Scientist: The binder covers a helix, strands and neighbouring loops on the scorpion alpha-like toxin Lqh3, from Leiurus hebraeus.

The toxin sequence is: VRDGYIAQPENCVYHCFPGSSGCDTLCKEKGGTSGHCGFKVGHGLACWCNALPDNVGIIVEGEKCHS

The starting antibody Fv is: VH: QITLKESGPTLVKPTQTLTLTCTFSGFSKGIRGLGASWIRQPPGKALEWLASIDSFDSKFNNPSLKSRLTVTKDTSKNQVVLTMTNMDPVDTATYYCARLPFAYDDDDNDYIWGQGTLVTVSS VL: DIQMTQSPSSLSTSVGDRVTITCRASQDISNDLAWYQQKPGKAPKLLIYAADTLESGVASRFSGSGSGTDFTFTISSLQPEDVATYFCQQFKSVVFTFGQGTKLEIK

A model of the two together, with the target as the first chain:
């Protein structure tokens, strides 16, 4: 399992705002234990997940979001 | 490469409802994973945050505006829409859409504000 | 709401001078603070985020420091193109608030 910023396809974050519960819901749907909206230098406000299964993508530092 | 552009009326009469559209351009997969904010700036005055919508369609409005605000996202059109009811001359301002606070990094794409649109509320 | 108090409200100084602008938050915002530059008729431009992190492509003469409630923005050596209004923004709360701005001019 891994902690990290859960990735959309093409290495893009899920943007969120402080106080949003959507991150926790998404993280649990993907097999993690919890999630929250955190600030990430380089990515802004984005969903962080705890204990994601290894087959669920997380943001790869240094790679582009190809949106 | 991603850009935001505000569109809508530039002149509105008092009591009318303002509808502004922010159109995202420059990417192929839509705005599902993106959020946006609306901010305004009266001439010569400070910026004021109005509303935000996140990737989960969670909506946040400035409580000082008493539910005058509605923000929605149309991912099929790559648009975020602000509706503001009961306009008054004090609401005259430049209205911006933006990704706040961003740093959504894909090399050249840090922080993005639209160019802004001046909305004048006058009889 | 978290209020941002910025000082000074205006500043007139000479090319080459060191410029210091401060923001104070009404409550602890950790390092969730950004600094913007805005020129007349233009959208704000982000210079610094997370209190001290320089945005890509921004000149190194700009810097930020602070955490908690007291934050400082510095231009180490003022250049003619730095004439603008500068303001801070907190992003600790979903109710984003901005400082009222500092208008920077050259004598």
């Amino acid at each position: 399992v891994r902690d990290g910023y859960i990735a959309q396809p093409e290495n893009c974050v899920y943007h969120c705002f402080p106080g949003s519960s959507g991150c926790d819901t998404l993280c649990k749907e993907k097999g993690g234990t919890s999630g929250h909206c955190g600030f990430k230098v380089g990515h802004g406000l984005a969903c962080w997940c705890n204990a994601l299964p290894d087959n669920v993508g997380i943001i790869v530092e240094g790679e582009k979001c190809h949106s | 490469q991603i850009t935001l552009k505000e569109s809508g009326p530039t002149l509105v009469k008092p009591t009318q409802t303002l509808t502004l559209t922010c159109t995202f351009s420059g990417f192929s997969k839509g705005i599902r994973g993106l959020g946006a904010s609306w901010i305004r700036q009266p001439p010569g005055k400070a910026l004021e945050w109005l509303a935000s919508i996140d990737s989960f369609d969670s909506k946040f409005n400035n409580p000082s505006l008493k539910s005058r605000l509605t923000v929605t996202k149309d991912t099929s059109k790559n648009q975020v829409v602000l509706t503001m009811t009961n306009m008054d001359p004090v609401d005259t301002a430049t209205y911006y859409c933006a990704r706040l606070p961003f740093a959504y990094d894909d090399d050249d794409n840090d922080y993005i504000w639209g160019q802004g649109t001046l909305v004048t509320v006058s009889s | 709401d978290i209020q941002m108090t910025q000082s000074p409200s205006s500043l007139s100084t000479s090319v080459g001078d060191r410029v210091t602008i401060t923001c104070r938050a009404s409550q602890d915002i950790s390092n969730d603070l950004a600094w913007y530059q805005q020129k007349p008729g233009k959208a704000p431009k982000l210079l610094i985020y997370a209190a001290d992190t320089l945005e890509s492509g921004v000149a190194s003469r700009f810097s930020g420091s602070g955490s908690g409630t007291d934050f400082t923005f510095t231009i180490s050596s003022l250049q003619p193109e730095d004439v603008a209004t500068y303001f801070c923004q907190q992003f600790k709360s979903v109710v984003f608030t901005f400082g009222q701005g500092t208008k920077l001019e050259i004598k």

Colleague: Every structure here is computed, and so is every binding outcome drawn from it; nothing is measured. Numbering runs sequentially along each chain. Binder residues carry VH or VL, unprefixed residues are the toxin's, and each candidate is compared with the template, the best design so far.

Scientist: Are VH K29F and VL F91M expected to increase affinity?

Colleague: No, little change is expected. In CDR-H1, the new phenylalanine keeps C12 and reaches C65, while in CDR-L3 the methionine gives up F39. Gain and loss may cancel.

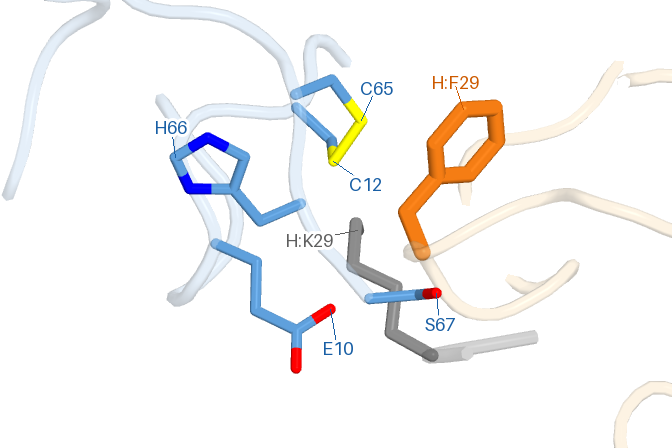
VH K29F is shown near C12, C65 and S67, with the old side chain gray, the new one orange and toxin residues blue. Throughout, dashed lines are the polar contacts of just the one model drawn; the text counts only contacts that most of the models share.

Scientist: Would VL Y49M with VL V94F be preferred over the template?

Colleague: No, neither design is predicted to bind better. The framework methionine keeps F39 but loses V41, and the CDR-L3 phenylalanine only grazes F17, which valine rests against.

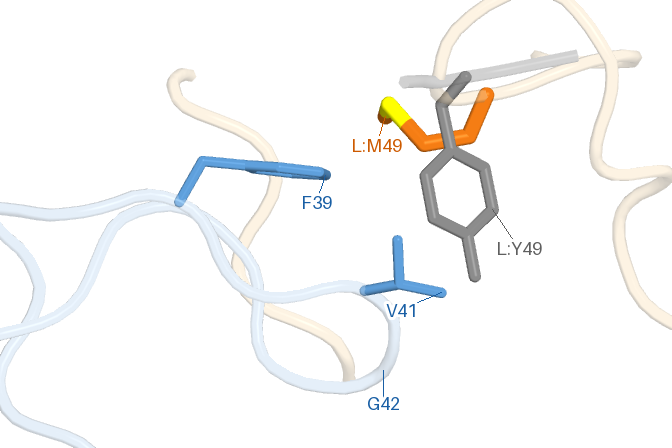
VL Y49M is shown with F39, V41 and G42.

Scientist: Briefly: VH Y104D, VL D32M, VL K92R and binding?

Colleague: They improve predicted binding, and this becomes the template. In CDR-L1, VL M32 gains contact with F39, as does VL A50; methionine plausibly suits that ring better than charged aspartate. VH D104 in CDR-H3 gives up V13 and C65, and VL R92 still just brushes P18. No single replacement can take the credit.

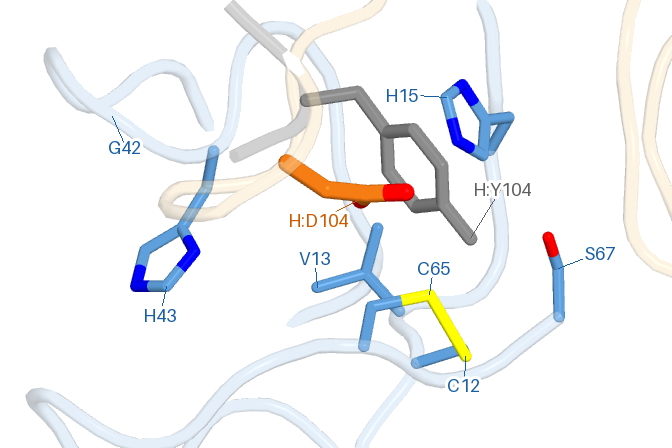
VH Y104D is shown with V13, G42 and C65.

Scientist: Should VH F56I, VH F102Y and VL M32L raise affinity?

Colleague: No real change is expected. The smaller isoleucine in CDR-H2 loses L26 and C47, perhaps offset by the CDR-H3 tyrosine reaching V13, H43 and G44. Leucine keeps F39.

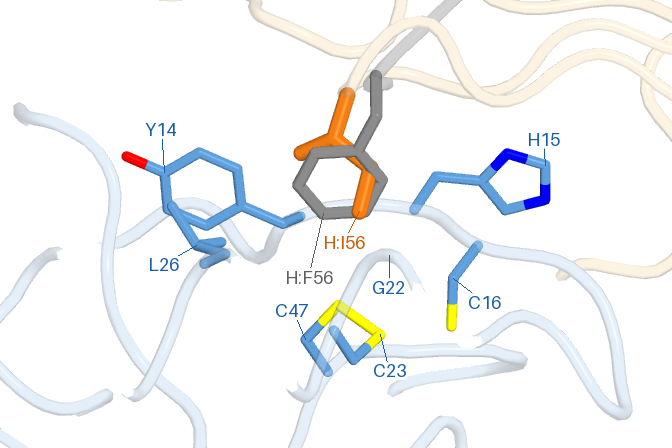
VH F56I is shown with Y14, G22, L26 and C47.

Scientist: Would a candidate with VH R32Y, VH A36V and VH S55P be preferred?

Colleague: Yes, it is predicted to bind better, and all three carry forward. The CDR-H1 tyrosine lies against Q8 and Y14, where arginine has no lasting contact. Proline keeps touching H15 despite losing serine's hydrogen bonds, and may stiffen CDR-H2. Valine, like alanine, hardly reaches F17.

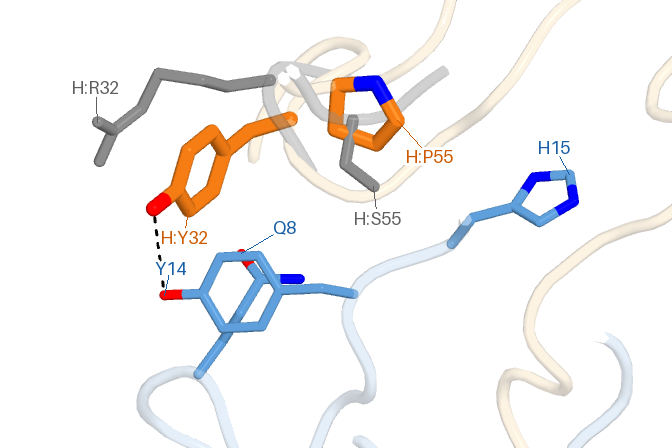
VH R32Y and VH S55P are shown with Q8, Y14 and H15.

Scientist: In short, what do VH S28L, VH F102H and VL R92L do?

Colleague: They greatly impair predicted binding. Histidine adds a hydrogen bond to H15, VH L28 settles against S67, and VL L92 stays peripheral. However, VH P101 loses F17 and L45, and VL V94 loses F17. That nonpolar packing may matter more than the new bond.

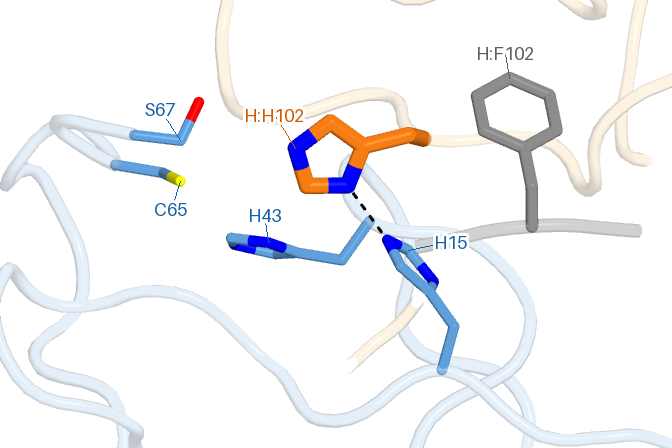
VH F102H is shown with H15 and H43.

Scientist: Is higher affinity expected from VH Y32S, VH F56M and VL R92N?

Colleague: No, a decrease is expected. Serine loses the tyrosine's contacts with Q8 and Y14, methionine stays on the helix but loses Y14, and asparagine only skims P18. The pose also shifts, so the cause is hard to assign.

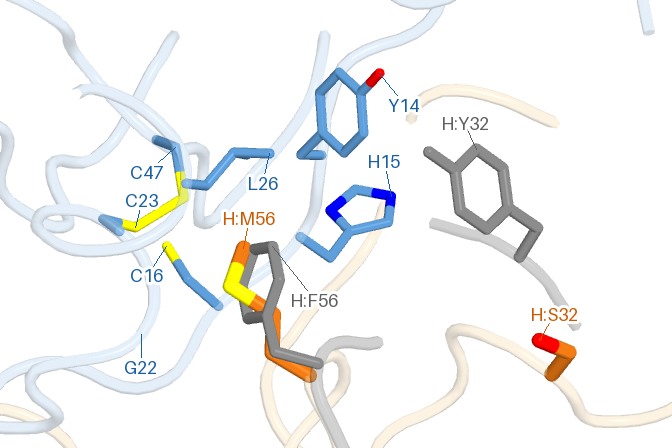
VH F56M and VH Y32S are shown with Y14, G22 and L26.

Scientist: Would VH A103L with VL F91L beat the template?

Colleague: No, they are predicted to bind about equally. The CDR-H3 leucine picks up F39 as the CDR-L3 leucine lets it go, in a shifted pose. This looks like a trade of nonpolar contacts.

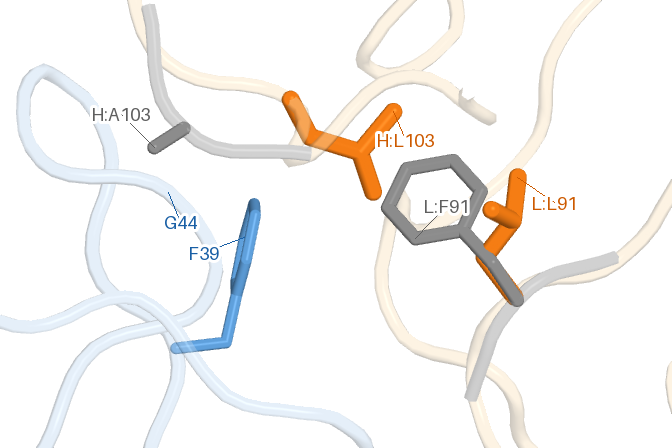
VH A103L and VL F91L are shown with F39 and G44.

Scientist: Briefly: VH L34F, VH G35F, VH F102Y and binding?

Colleague: They sharply impair predicted binding, and no reliable pose emerges to explain it. VH G35 in CDR-H1 lies close to H15 and F17, so a ring there may not fit, but that is conjecture.

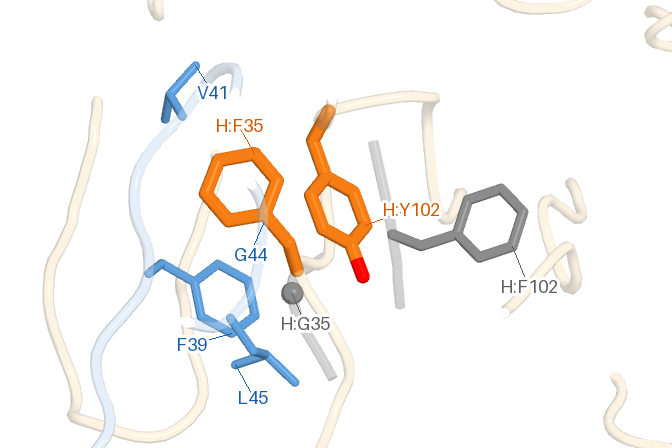
VH F102Y and VH G35F are shown with F39, V41 and L45.

Scientist: Are VH S28Y, VH F56Q and VH L100S expected to strengthen binding?

Colleague: No, it is expected to stay much the same. Glutamine keeps G22 and L26 but loses Y14 and C47. Closer contacts from tyrosine to S67 and from the CDR-H3 serine to F17 may compensate.

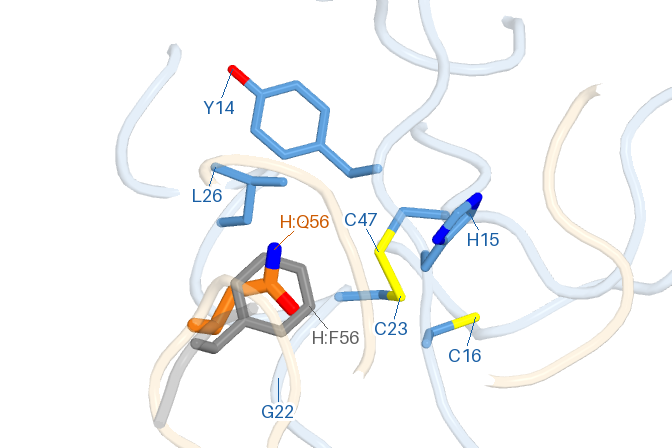
VH F56Q is shown with Y14, G22, L26 and C47.

Scientist: Would VH S58E with VH Y111E be preferred?

Colleague: Yes, this candidate is predicted to bind better and becomes the template. Serine in CDR-H2 scarcely reaches S20, whereas the longer glutamate hydrogen-bonds to S20, S21 and the S21 backbone. A carboxylate generally suits the start of a helix, where backbone amides lack partners. VH E111 in CDR-H3 makes no stable contact, though it could contribute indirectly.

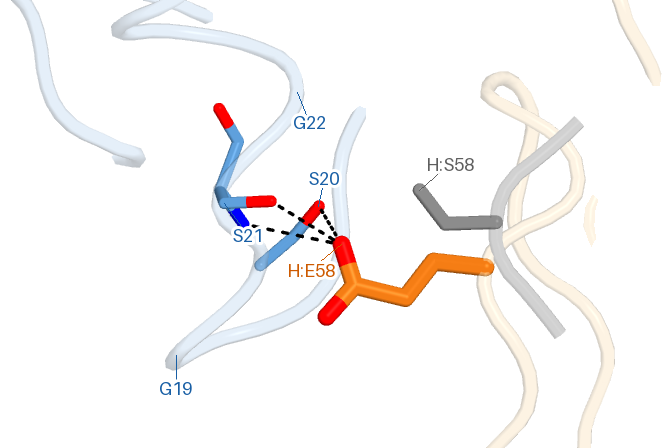
VH S58E is shown with G19, S20, S21 and G22.

Scientist: In short, how do VH S52V, VH E58K and VL V94I affect binding?

Colleague: They severely impair it in the prediction, leaving no trustworthy pose. Lysine reverses the charge and cannot accept glutamate's hydrogen bonds, while branched valine in CDR-H2 might crowd F17. Both explanations are inferences.

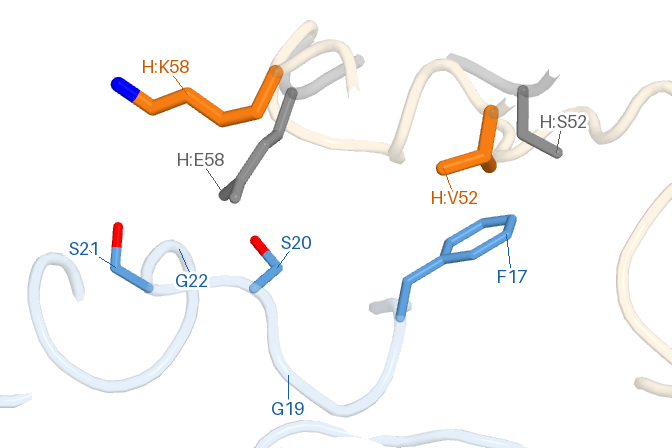
VH E58K and VH S52V are shown with F17, S20 and S21.

Scientist: Should VH K29L and VH A103S increase affinity?

Colleague: No appreciable change is expected. Leucine drops the lysine's hydrogen bond to S67, at the toxin's C terminus, while serine gains contact with H15. That terminal bond seems dispensable.

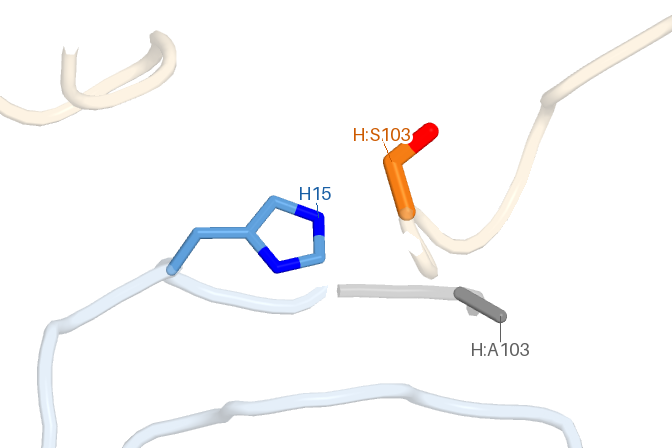
VH A103S is shown with H15.

Scientist: Would VH S52L, VH A103T and VH D108L be favored over the template?

Colleague: No, the template is predicted to bind far better. VH L52 still touches F17, but VH F60 no longer does, possibly through crowding. In CDR-H3, VH L108 loses aspartate's hydrogen bond to S67, and threonine makes only glancing contacts.

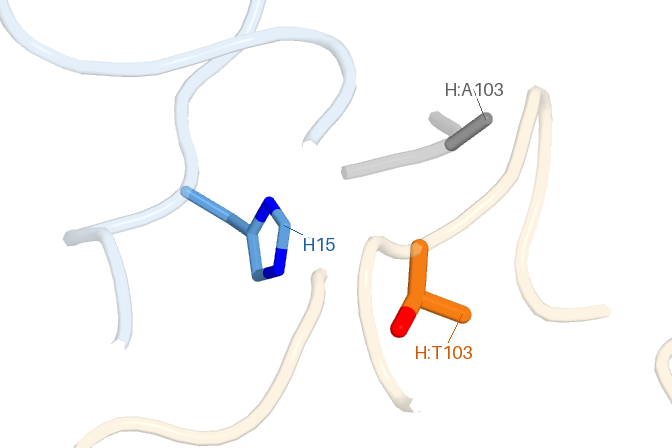
VH A103T is shown with H15.

Scientist: Briefly: VH D54E, VH F56N, VH D105H and binding?

Colleague: They impair modelled binding. Asparagine trades broad packing on C16, G22, C23, L26 and C47 for a hydrogen bond to the G22 backbone. VH E54 in CDR-H2 gains a bond to the F17 backbone, but the pose shifts and VH E58 loses S20. Histidine remains marginal.

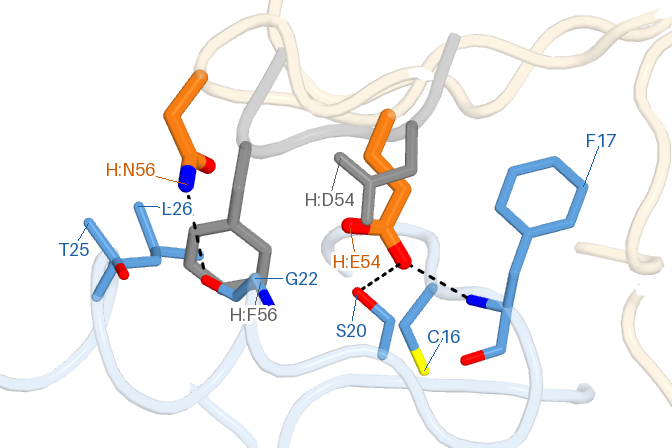
VH F56N and VH D54E are shown with F17, S20, G22 and L26.

Scientist: Are VH G30S and VH A103S expected to raise affinity?

Colleague: No, similar affinity is expected. VH S30 in CDR-H1 stays off the toxin. VH S103 gains a hydrogen bond to H15 while VH E58 loses one to S21, perhaps an even exchange.

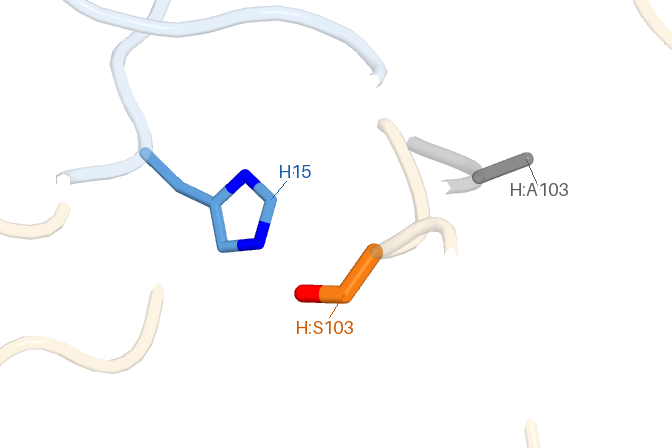
VH A103S is shown beside H15.

Scientist: Would VH E58Y, VH N109T and VL F91L be preferred?

Colleague: No, the template is predicted to bind better. Tyrosine bonds to S21 but loses the links to S20 and the S21 backbone. Threonine in CDR-H3 loses asparagine's bond to H15, and leucine loosens contact with F39. Any of these could contribute.

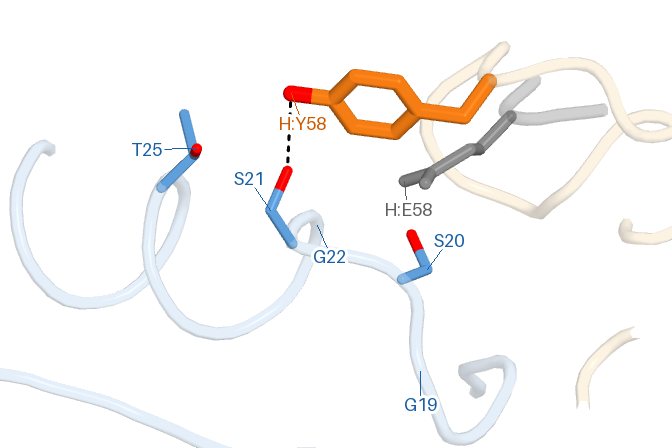
VH E58Y is shown with S20, S21 and G22.

Scientist: In short, what about VH F56Y, VH F60M and VH D107Q?

Colleague: They greatly impair predicted binding. Tyrosine and the CDR-H3 glutamine both gain contacts around H15, and methionine keeps F17 and S20, so the local contacts do not explain it. The shifted pose does cost VH E58 its bonds to S20 and the S21 backbone, which may matter.

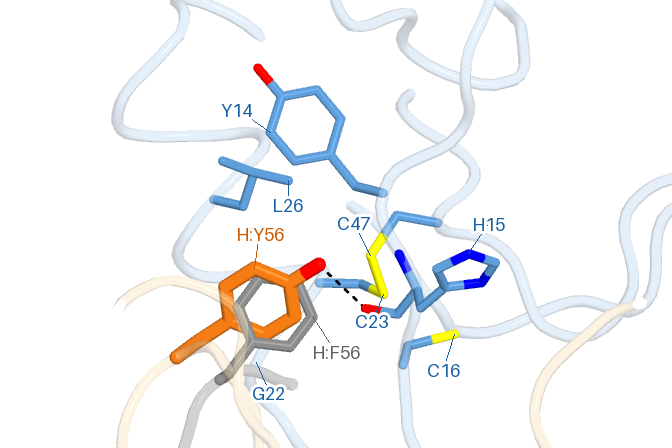
VH F56Y is shown with Y14, H15, L26 and C47.

Scientist: Is an affinity gain expected from VH I53W, VH E58L and VH D105N?

Colleague: No, a decrease is expected. Leucine's side chain cannot make glutamate's hydrogen bonds, and asparagine's new bond to H15 apparently does not compensate. The CDR-H2 tryptophan, like isoleucine, has no lasting toxin contact.

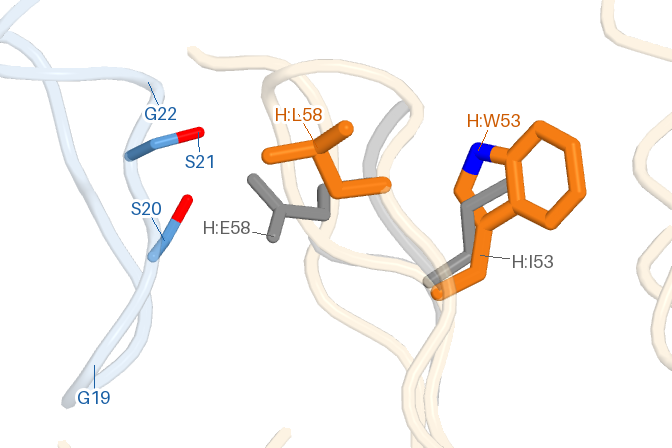
VH E58L and VH I53W are shown with S20, S21 and G22.

Scientist: Which design comes out best overall?

Colleague: The one carrying VH R32Y, VH A36V, VH S55P, VH S58E, VH Y104D, VH Y111E, VL D32M and VL K92R. It is predicted to bind far better than the start, with moderate confidence in the modelled interface.

Its sequence is: VH: QITLKESGPTLVKPTQTLTLTCTFSGFSKGIYGLGVSWIRQPPGKALEWLASIDPFDEKFNNPSLKSRLTVTKDTSKNQVVLTMTNMDPVDTATYYCARLPFADDDDDNDEIWGQGTLVTVSS VL: DIQMTQSPSSLSTSVGDRVTITCRASQDISNMLAWYQQKPGKAPKLLIYAADTLESGVASRFSGSGSGTDFTFTISSLQPEDVATYFCQQFRSVVFTFGQGTKLEIK

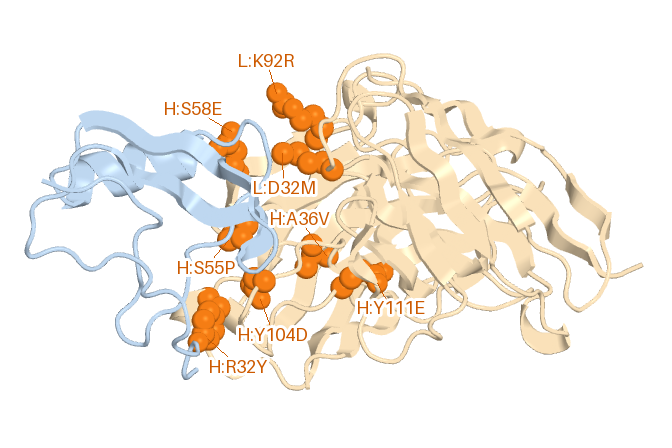
The final complex shows the toxin in pale blue and the binder in pale orange, with side chains that differ from the start as orange spheres.

Scientist: So what does this toxin want from a binder?

Colleague: The predictions favor mostly nonpolar cover for two rings: F17, met by VH P55, VH F60, VH F102 and VL F96, and F39, met by VL M32, VL A50 and VL F91. They also favor hydrogen-bond partners, with acidic VH D54 and VH E58 at S20 and S21, and VH N109 at H15. Aromatic VH Y32 adds packing, and VH F56 covers the helix, although candidates with isoleucine or glutamine in place of that phenylalanine hold level.

They disfavor candidates that replace VH E58, enlarge VH S52 or put rings at VH L34 and VH G35, though each of those replacements comes with others. Extra contacts around H15 do not appear to repay lost packing on F17 or lost hydrogen bonds at the start of the helix.